# A nanobody against an abasic site processing protein

The site on this abasic site processing protein from Lactonifactor poses a problem of mixed chemistry. Aromatic rings and a proline lie among lysines, arginines and exposed loop backbone, so a binder must cover nonpolar surface without stranding the polar groups beside it.

Target sequence: MCGRYYIDEDMVEEILKVVRYADRKLREWKGARDVYPNQAAPVVTGREEELCGEIFVWGFPGYQGKGVIFNARQESAYEKRMFRGSMEQRRCVIPVSSFYEWDRHKNKFTFTRDGDRVMYLAGCYNSFQGEERFVILTDEANACMKPVHDRMPLVLEREEIRDWVFSREKAAVIQKRKSLDLQRVSGYYQERLPLDVR

Starting nanobody: QVQLQESGGGLVQPGGSLRLSCAASGTGAILLNAGWYRQAPGKERELVASIAYDDKLNYAESVEGRFTISRDNVKNTLYLQMNSLKPEDTAMYYCRDFLFESWGQGTQVTVSS

Co-folded model of the target and the binder:
């Protein structure tokens, strides 16, 4: 399951090609970085029938505010109280450049869409004490992902963004279709010991 | 930025037990994908036990049945319960957060023969 993804330097420019409006925080977003749970990141939402770029925090507070829940299984998200309202009324899209996953031996792999600079992940959001937060939906791993992990993010085509955000019925169709292909980029495994602590 | 601090190492007799702790601090959610490594003198560092975000566990064959990894997501602490210790378990034990790619400083475990 994805717990870290990468946003390159040009992400804001790419988001602006997709959305009608972008808030100030998004327009001021700068620099390439990895994104981790509990960190702020760009999202695409729907406001008054237009796509909007915003900055939300990755992860819902866990039970009794303890821990963080940063993914939801798309197969059961409508059945879980934590996600049901968000799935019904507050779907969003998470633009990423790539994401990472570790296999059982803790080798690290990077995943992209072939030929695309931006990959769009399905998500949903909610507000917690005035703070907007999102989770990324997961799907059963396809053939590319299966050697690494049994789950993958639910990946959208760019043409599916409006359908996902604005139409529950079309979102349900997207959830049932065959998972999109990914490209596994050969990342080298680097197990660096902290030698400077000797 | 994530900082990891191990504790709970020490000297024990064969057949004894120790419980290692790794306290994590820093920004974001931490220890979601984490593990324990060990390094004996003259040997390479090896993965001993790991726990994934979905609580799936993995153990090295040499420790399975004797060691138990667990975590407390509220306290941001990773544990290694080590039972039935053997001289071969003597090593420096390191905590690893795979997501942040962070290491702790290590805690020494010595099992006297």
């Amino acid at each position: 399951m994805c717990g870290r993804y990468y946003i390159d330097e040009d992400m804001v420019e790419e988001i602006l090609k997709v959305v009608r409006y972008a808030d100030r925080k998004l327009r001021e977003w700068k620099g390439a970085r990895d994104v981790y749970p509990n960190q702020a990141a760009p999202v695409v939402t729907g406001r008054e029938e237009e796509l909007c770029g915003e900055i939300f925090v990755w992860g819902f507070p866990g039970y009794q505010g303890k821990g963080v829940i940063f993914n939801a299984r798309q197969e059961s998200a409508y059945e879980k109280r934590m996600f049901r309202g968000s799935m019904e009324q507050r779907r969003c899209v998470i633009p990423v450049s790539s994401f990472y996953e570790w296999d059982r031996h803790k080798n690290k792999f990077t995943f992209t869409r072939d030929g695309d600079r931006v990959m769009y992940l399905a998500g949903c959001y909610n507000s917690f004490q005035g703070e907007e937060r999102f989770v990324i939906l997961t799907d059963e791993a396809n053939a590319c992902m299966k050697p690494v992990h049994d789950r993958m993010p639910l990946v959208l085509e760019r043409e599916e963004i409006r359908d996902w955000v604005f139409s529950r019925e079309k979102a349900a169709v997207i959830q049932k279709r065959k998972s999109l292909d990914l490209q596994r980029v050969s990342g080298y495994y680097q197990e660096r010991l902290p030698l400077d602590v000797r | 930025q994530v900082q990891l601090q191990e504790s709970g190492g020490g000297l024990v007799q064969p057949g004894g037990s120790l419980r290692l702790s790794c306290a994590a601090s820093g920004t974001g959610a931490i220890l979601l994908n984490a593990g324990w490594y060990r390094q004996a003198p003259g040997k390479e560092r090896e993965l001993v036990a790991s726990i994934a975000y979905d609580d799936k566990l993995n153990y090295a064959e040499s420790v399975e049945g004797r060691f138990t990894i667990s975590r407390d997501n509220v306290k941001n602490t990773l544990y290694l319960q080590m039972n039935s210790l053997k001289p071969e378990d003597t090593a420096m034990y390191y905590c690893r957060d795979f997501l942040f790619e962070s290491w702790g400083q290590g805690t020494q475990v010595t099992v006297s023969s």

Numbering is sequential along each chain rather than by an antibody scheme. All structures and binding effects here are computed, not measured. Each variant is built on and compared with the parent, the best design so far.

## The aromatic surface and Lys106

Y53R replaces a CDR2 tyrosine that packs against target Met1 and Phe70 and hydrogen bonds to the Met1 backbone. What it does, basically, is cut predicted binding sharply. No reliable pose emerges, so the new contacts are unknown; a flexible cation is probably a poor stand-in for a ring here.

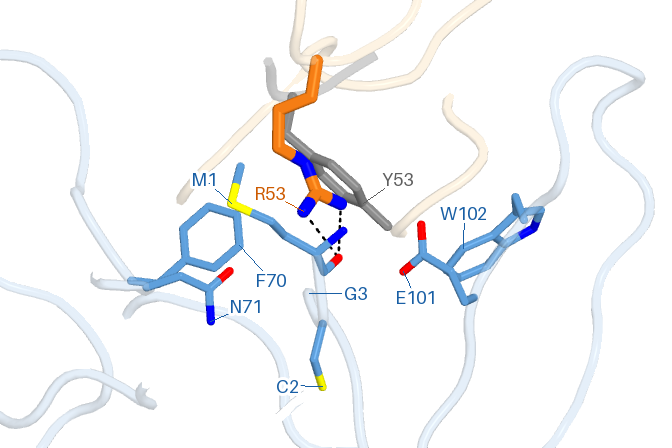
Y53R near target Met1 and Phe70, with the old side chain gray, the new one orange and target residues blue. The close-ups each come from a single predicted structure, whose polar contacts are dashed; a bond that most other predictions lack is treated as absent in the text.

L32F, R96H and L99I come together. Binder Leu32 rests on target Pro37 and Phe70, and Arg96 pairs with target Glu191. Leu99 touches the target's Gly3, Arg4, Pro37 and Trp102, with a backbone hydrogen bond to Arg4. With all three installed, the binder is predicted to be far inferior. It cannot be placed with confidence, and the blame cannot be apportioned.

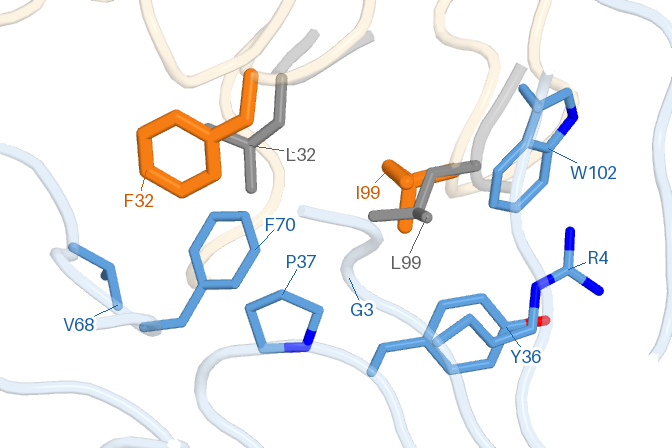
L99I and L32F among target Arg4, Pro37, Phe70 and Trp102.

N33E alters a CDR1 asparagine that hydrogen bonds to target Lys106. The computed result is weaker binding. Glu33 makes a salt bridge to that lysine, but binder Leu99 loses its packing on target Arg4. The ion pair may not repay the cost of stripping water from a carboxylate in this spot.

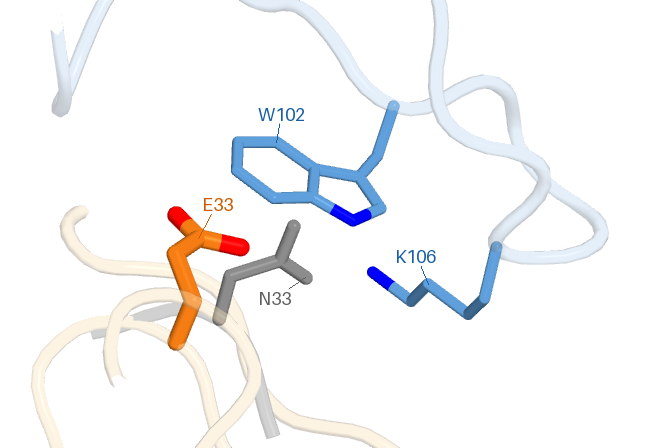
N33E beside target Trp102 and Lys106.

L57I changes a CDR2 residue with no persistent target contact. Variant and parent are predicted to bind about equally, and the parent stays. Ile57 makes no lasting contact either, and binder Leu99 slips off target Arg4 and Pro37 at no evident cost.

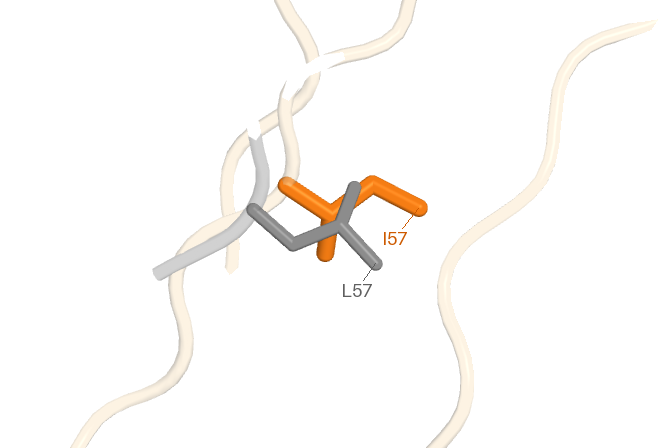
L57I, with no target residue near enough to draw.

F98Y adds a hydroxyl to the CDR3 ring that lies against target Trp102 and Lys106. Predicted binding is lower. Tyr98 keeps both partners, so the contacts do not explain the loss, though the hydroxyl may be awkward to accommodate.

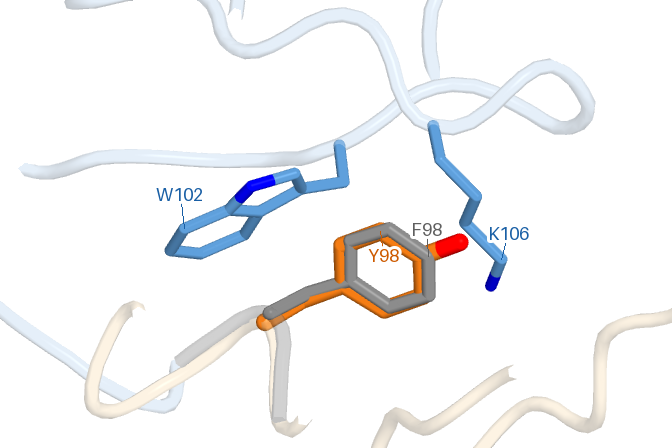
F98Y against target Trp102 and Lys106.

## CDR1 and the Pro37–Phe70 patch

L32K puts a charge where the binder's leucine covers target Pro37 and Phe70. The calculations indicate that it disfavors complex formation. Lys32 finds no stable partner, and binder Ala29 leaves Pro37, although Glu101 gains packing on target Arg4. The nonpolar patch presumably offers an amine little.

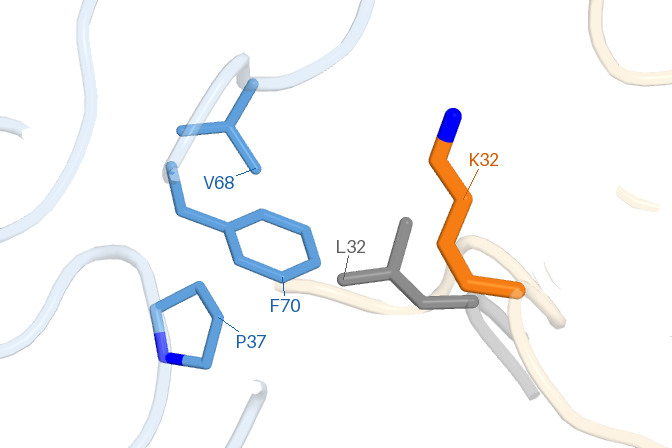
L32K near target Pro37, Val68 and Phe70.

L32F, now alone, swaps the same leucine for a ring. Its predicted effect is to reduce binding. Phe32 keeps target Phe70 but loses Pro37, as does binder Ala29, while Ile30 settles onto target Pro37 and Val68. Extra nonpolar bulk seems to rearrange the loop without improving its fit.

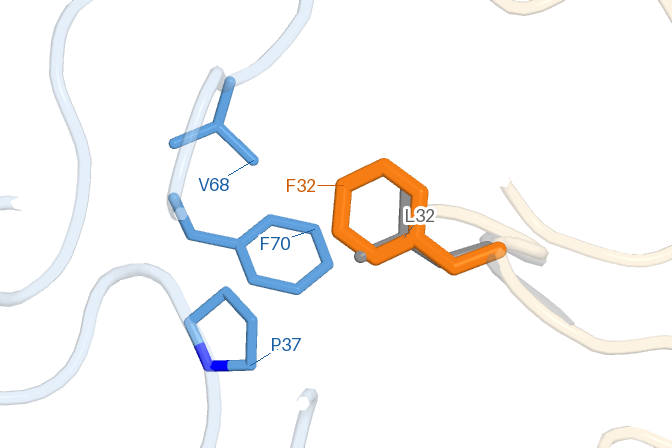
L32F beside target Pro37, Val68 and Phe70.

The next variant combines G28N, L32Y and F100R. Binder Gly28 only grazes target Pro37 and Asn38, Leu32 covers Pro37 and Phe70, and Phe100 leans on target Tyr36. With these installed, the binder is predicted to be superior, and it becomes the parent.

Asn28 packs against and hydrogen bonds to target Asn38, while Arg100 stays on Tyr36. Tyr32 holds both Pro37 and Phe70 and adds a hydrogen bond to the target's Val68 backbone, perhaps anchoring the ring as phenylalanine could not. Binder Leu47 gains target His105, while Ala29 and Leu99 release Pro37. No single substitution can claim the gain.

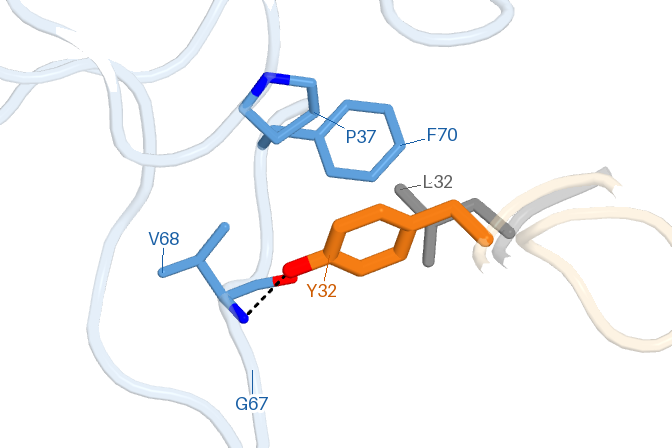
L32Y among target Pro37, Gly67, Val68 and Phe70.

## Around Trp102, Lys106 and Gly67

F98A removes the binder's ring from target Trp102 and Lys106. Computed binding is much weaker. Ala98 scarcely reaches Trp102, and binder Glu101 now sits near the like charge of target Glu191. A methyl group probably leaves too much of this surface uncovered.

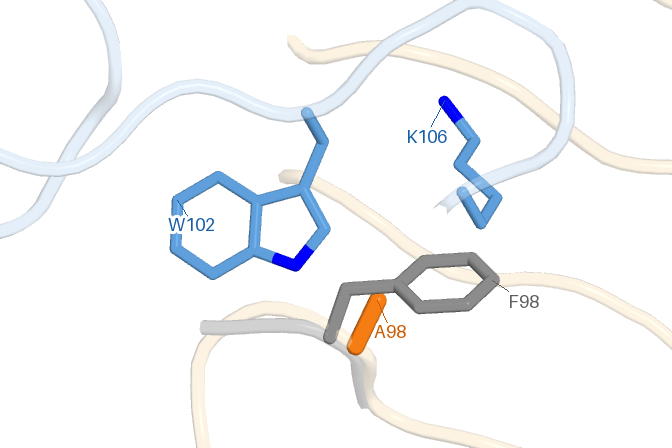
F98A near target Trp102 and Lys106.

S50R enlarges a small CDR2 residue that sits against target Lys106. Relative to the parent, the variant is expected to bind far more weakly. It has no credible pose; crowding and repulsion from the lysine are both plausible causes.

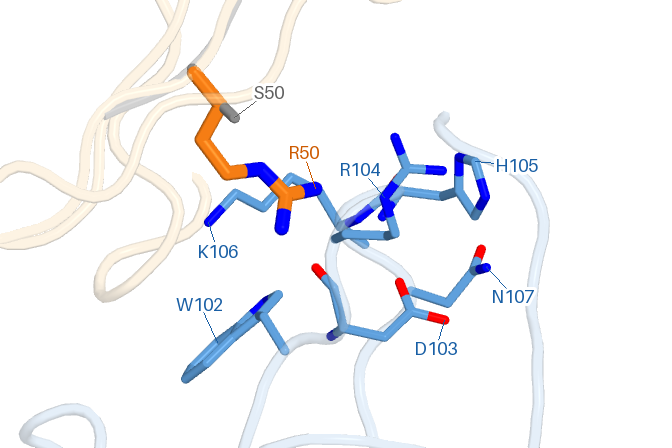
S50R laid onto the parent's pose, near target Trp102, His105 and Lys106.

I30T changes a CDR1 isoleucine that packs on target Gly67. Predicted binding is higher, and this becomes the parent. Thr30 keeps the contact, while binder Asn28 shifts its hydrogen bond from target Asn38 to the Pro37 backbone. A smaller, more polar side chain may let the loop seat better.

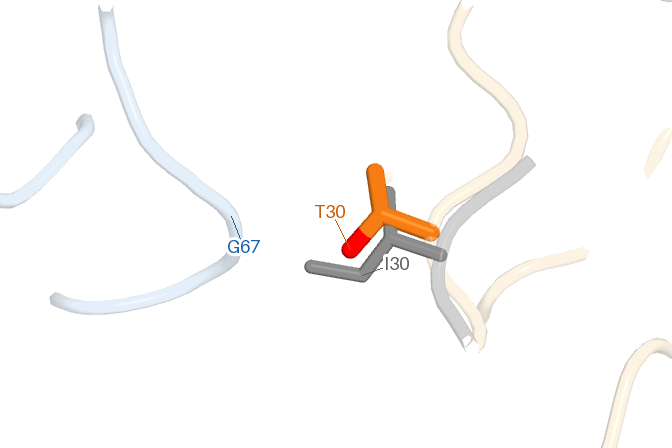
I30T beside target Gly67.

F98E puts an acid in place of the binder's ring on target Trp102 and Lys106. The calculations find it roughly neutral toward complex formation, so Phe98 stays. The pose shifts, and Glu98 packs on Lys106 alone. Binder Ser50 trades its packing on that lysine for a hydrogen bond, replacing the one from Asn33. Binder Asn28 regains target Asn38 and Tyr32 packs on Val68, while Leu47 leaves His105. These adjustments, with an acid near the lysine, may offset the missing ring.

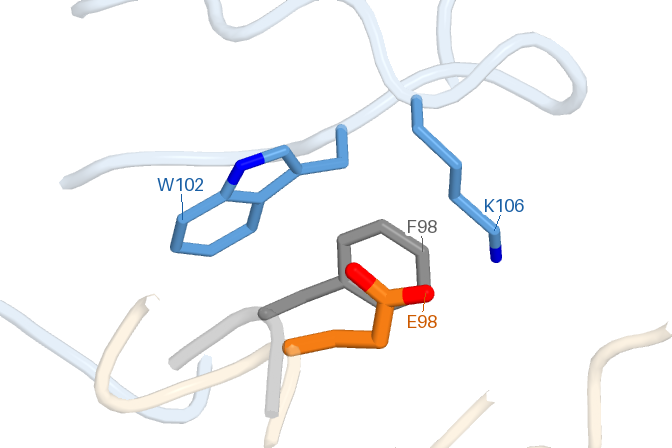
F98E near target Trp102 and Lys106.

## CDR3 and its neighbors

Y32L, F98L and E101I are made together. Binder Tyr32 engages target Pro37, Phe70 and the Val68 backbone, Phe98 covers Trp102 and Lys106, and Glu101 forms salt bridges with target Arg4 and Lys108. The combination greatly reduces predicted binding. The nanobody adopts a different pose, with Leu32 on target Arg24, Leu98 on target Tyr21 and Ile101 without a regular partner. Losing two rings and a charge at once probably leaves too little to specify the original site.

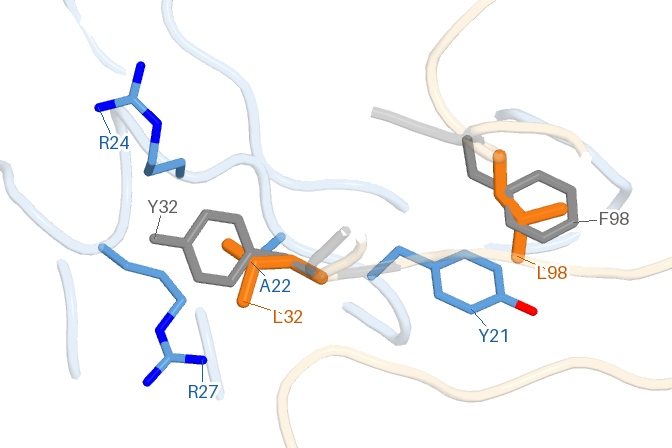
Y32L and F98L near target Tyr21 and Arg24, with the parent laid onto the new pose.

R100L replaces the CDR3 arginine lying on target Tyr36. With leucine installed, the binder is predicted to be far inferior. Leu100 still touches Tyr36, and Tyr32 gains packing on target Val68, but binder Asn28 loses its bond to the Pro37 backbone and Leu47 loses His105. Arginine and the original phenylalanine both offer a flat face, which may suit the tyrosine better than a branched chain does.

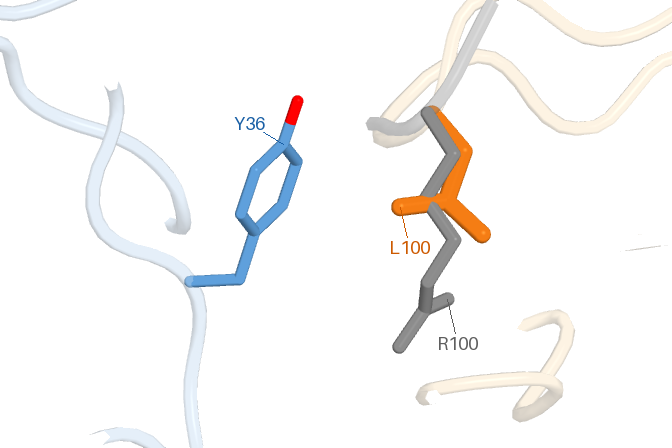
R100L against target Tyr36.

## The CDR2 face

A52E extends a binder alanine that just brushes target Lys106. Computed binding is tighter, and the variant becomes the parent. Glu52 forms a salt bridge with Lys106 and a hydrogen bond to target His149. That apparently outweighs the loss of binder Lys56's salt bridge to target Asp150, Ser50's packing on Lys106 and a contact between Leu99 and target Tyr36. Unlike Glu33, this carboxylate finds a second partner and displaces no existing hydrogen bond of its own position, which may explain the difference.

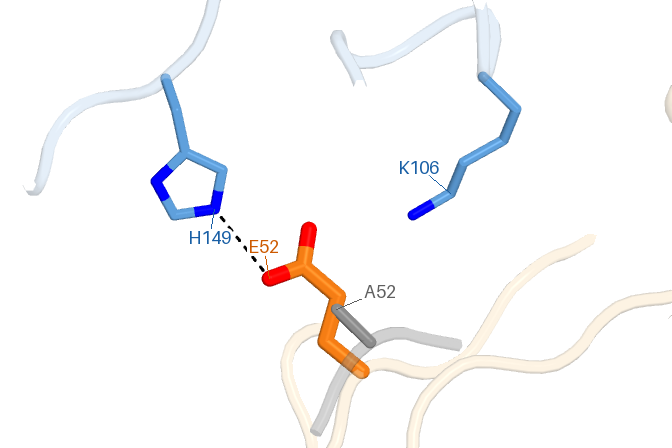
A52E with target Lys106 and His149.

Y53R is tried on this parent, where the binder's tyrosine packs only on target Phe70. Against the parent, the variant is predicted to bind far more weakly. Again no dependable pose appears, suggesting that the ring on Phe70 matters even without the Met1 contacts.

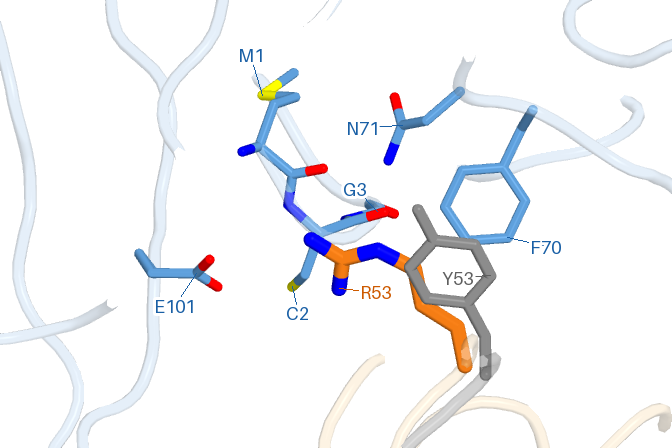
Y53R laid onto the parent's pose, near target Met1 and Phe70.

L57I also returns, at a binder position that still has no lasting target contact. Predicted binding holds about steady, and the leucine is kept. Ile57 likewise stays clear of the target, as befits a position outside the interface.

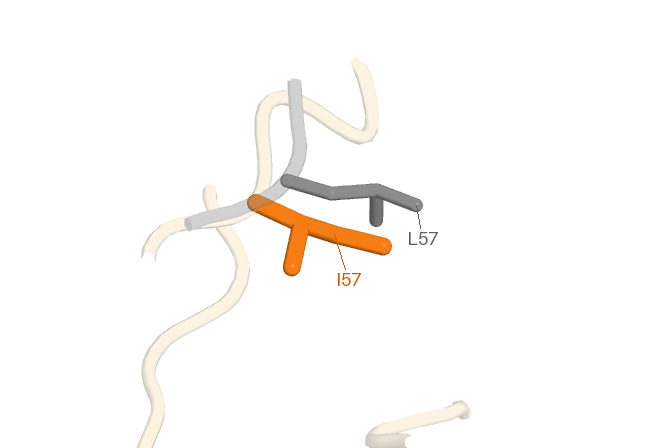
L57I, with no target residue within drawing range.

## What the site asks of a binder

The best design carries G28N, I30T, L32Y, A52E and F100R, and is predicted to bind far better than the start, with a confidently modelled interface.

Final nanobody: QVQLQESGGGLVQPGGSLRLSCAASGTNATLYNAGWYRQAPGKERELVASIEYDDKLNYAESVEGRFTISRDNVKNTLYLQMNSLKPEDTAMYYCRDFLRESWGQGTQVTVSS

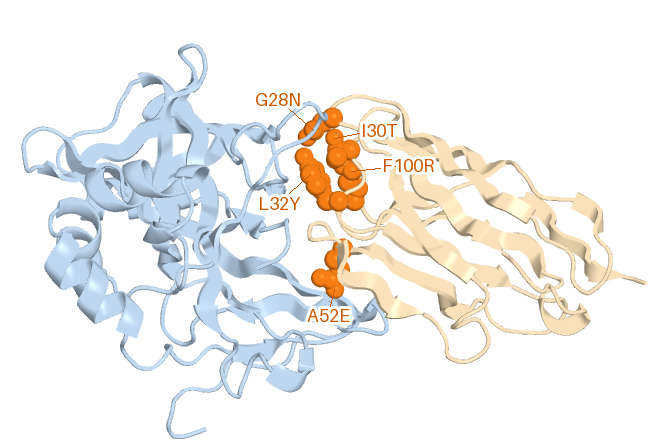
The final complex, with the target pale blue, the binder pale orange and the side chains that differ from the start as orange spheres.

The predictions favor tyrosines at binder positions 32 and 53 around target Phe70, the first also bonded to the Val68 backbone, although its benefit was seen only in combination. Binder Asn28 and the compact Thr30 suit the target backbone at Pro37 and Gly67. Target Lys106 is best met by an acid at binder position 52, a neutral amide at 33 and a small residue at 50.

In CDR3, the models favor phenylalanine at 98 against target Trp102 and Lys106, with glutamate a comparable alternative in a shifted pose, and arginine over leucine at 100 against target Tyr36. Binder Leu99, on target Gly3 and Trp102, and Glu101, paired with target Arg4 and Lys108, persist in the best design, though neither was changed alone.

The predictions argue against positive charge at binder positions 32, 50 and 53, phenylalanine at 32, an acid at 33, and alanine or tyrosine at 98. They favor charges placed to fit their whole surroundings, since a new salt bridge alone does not ensure a gain.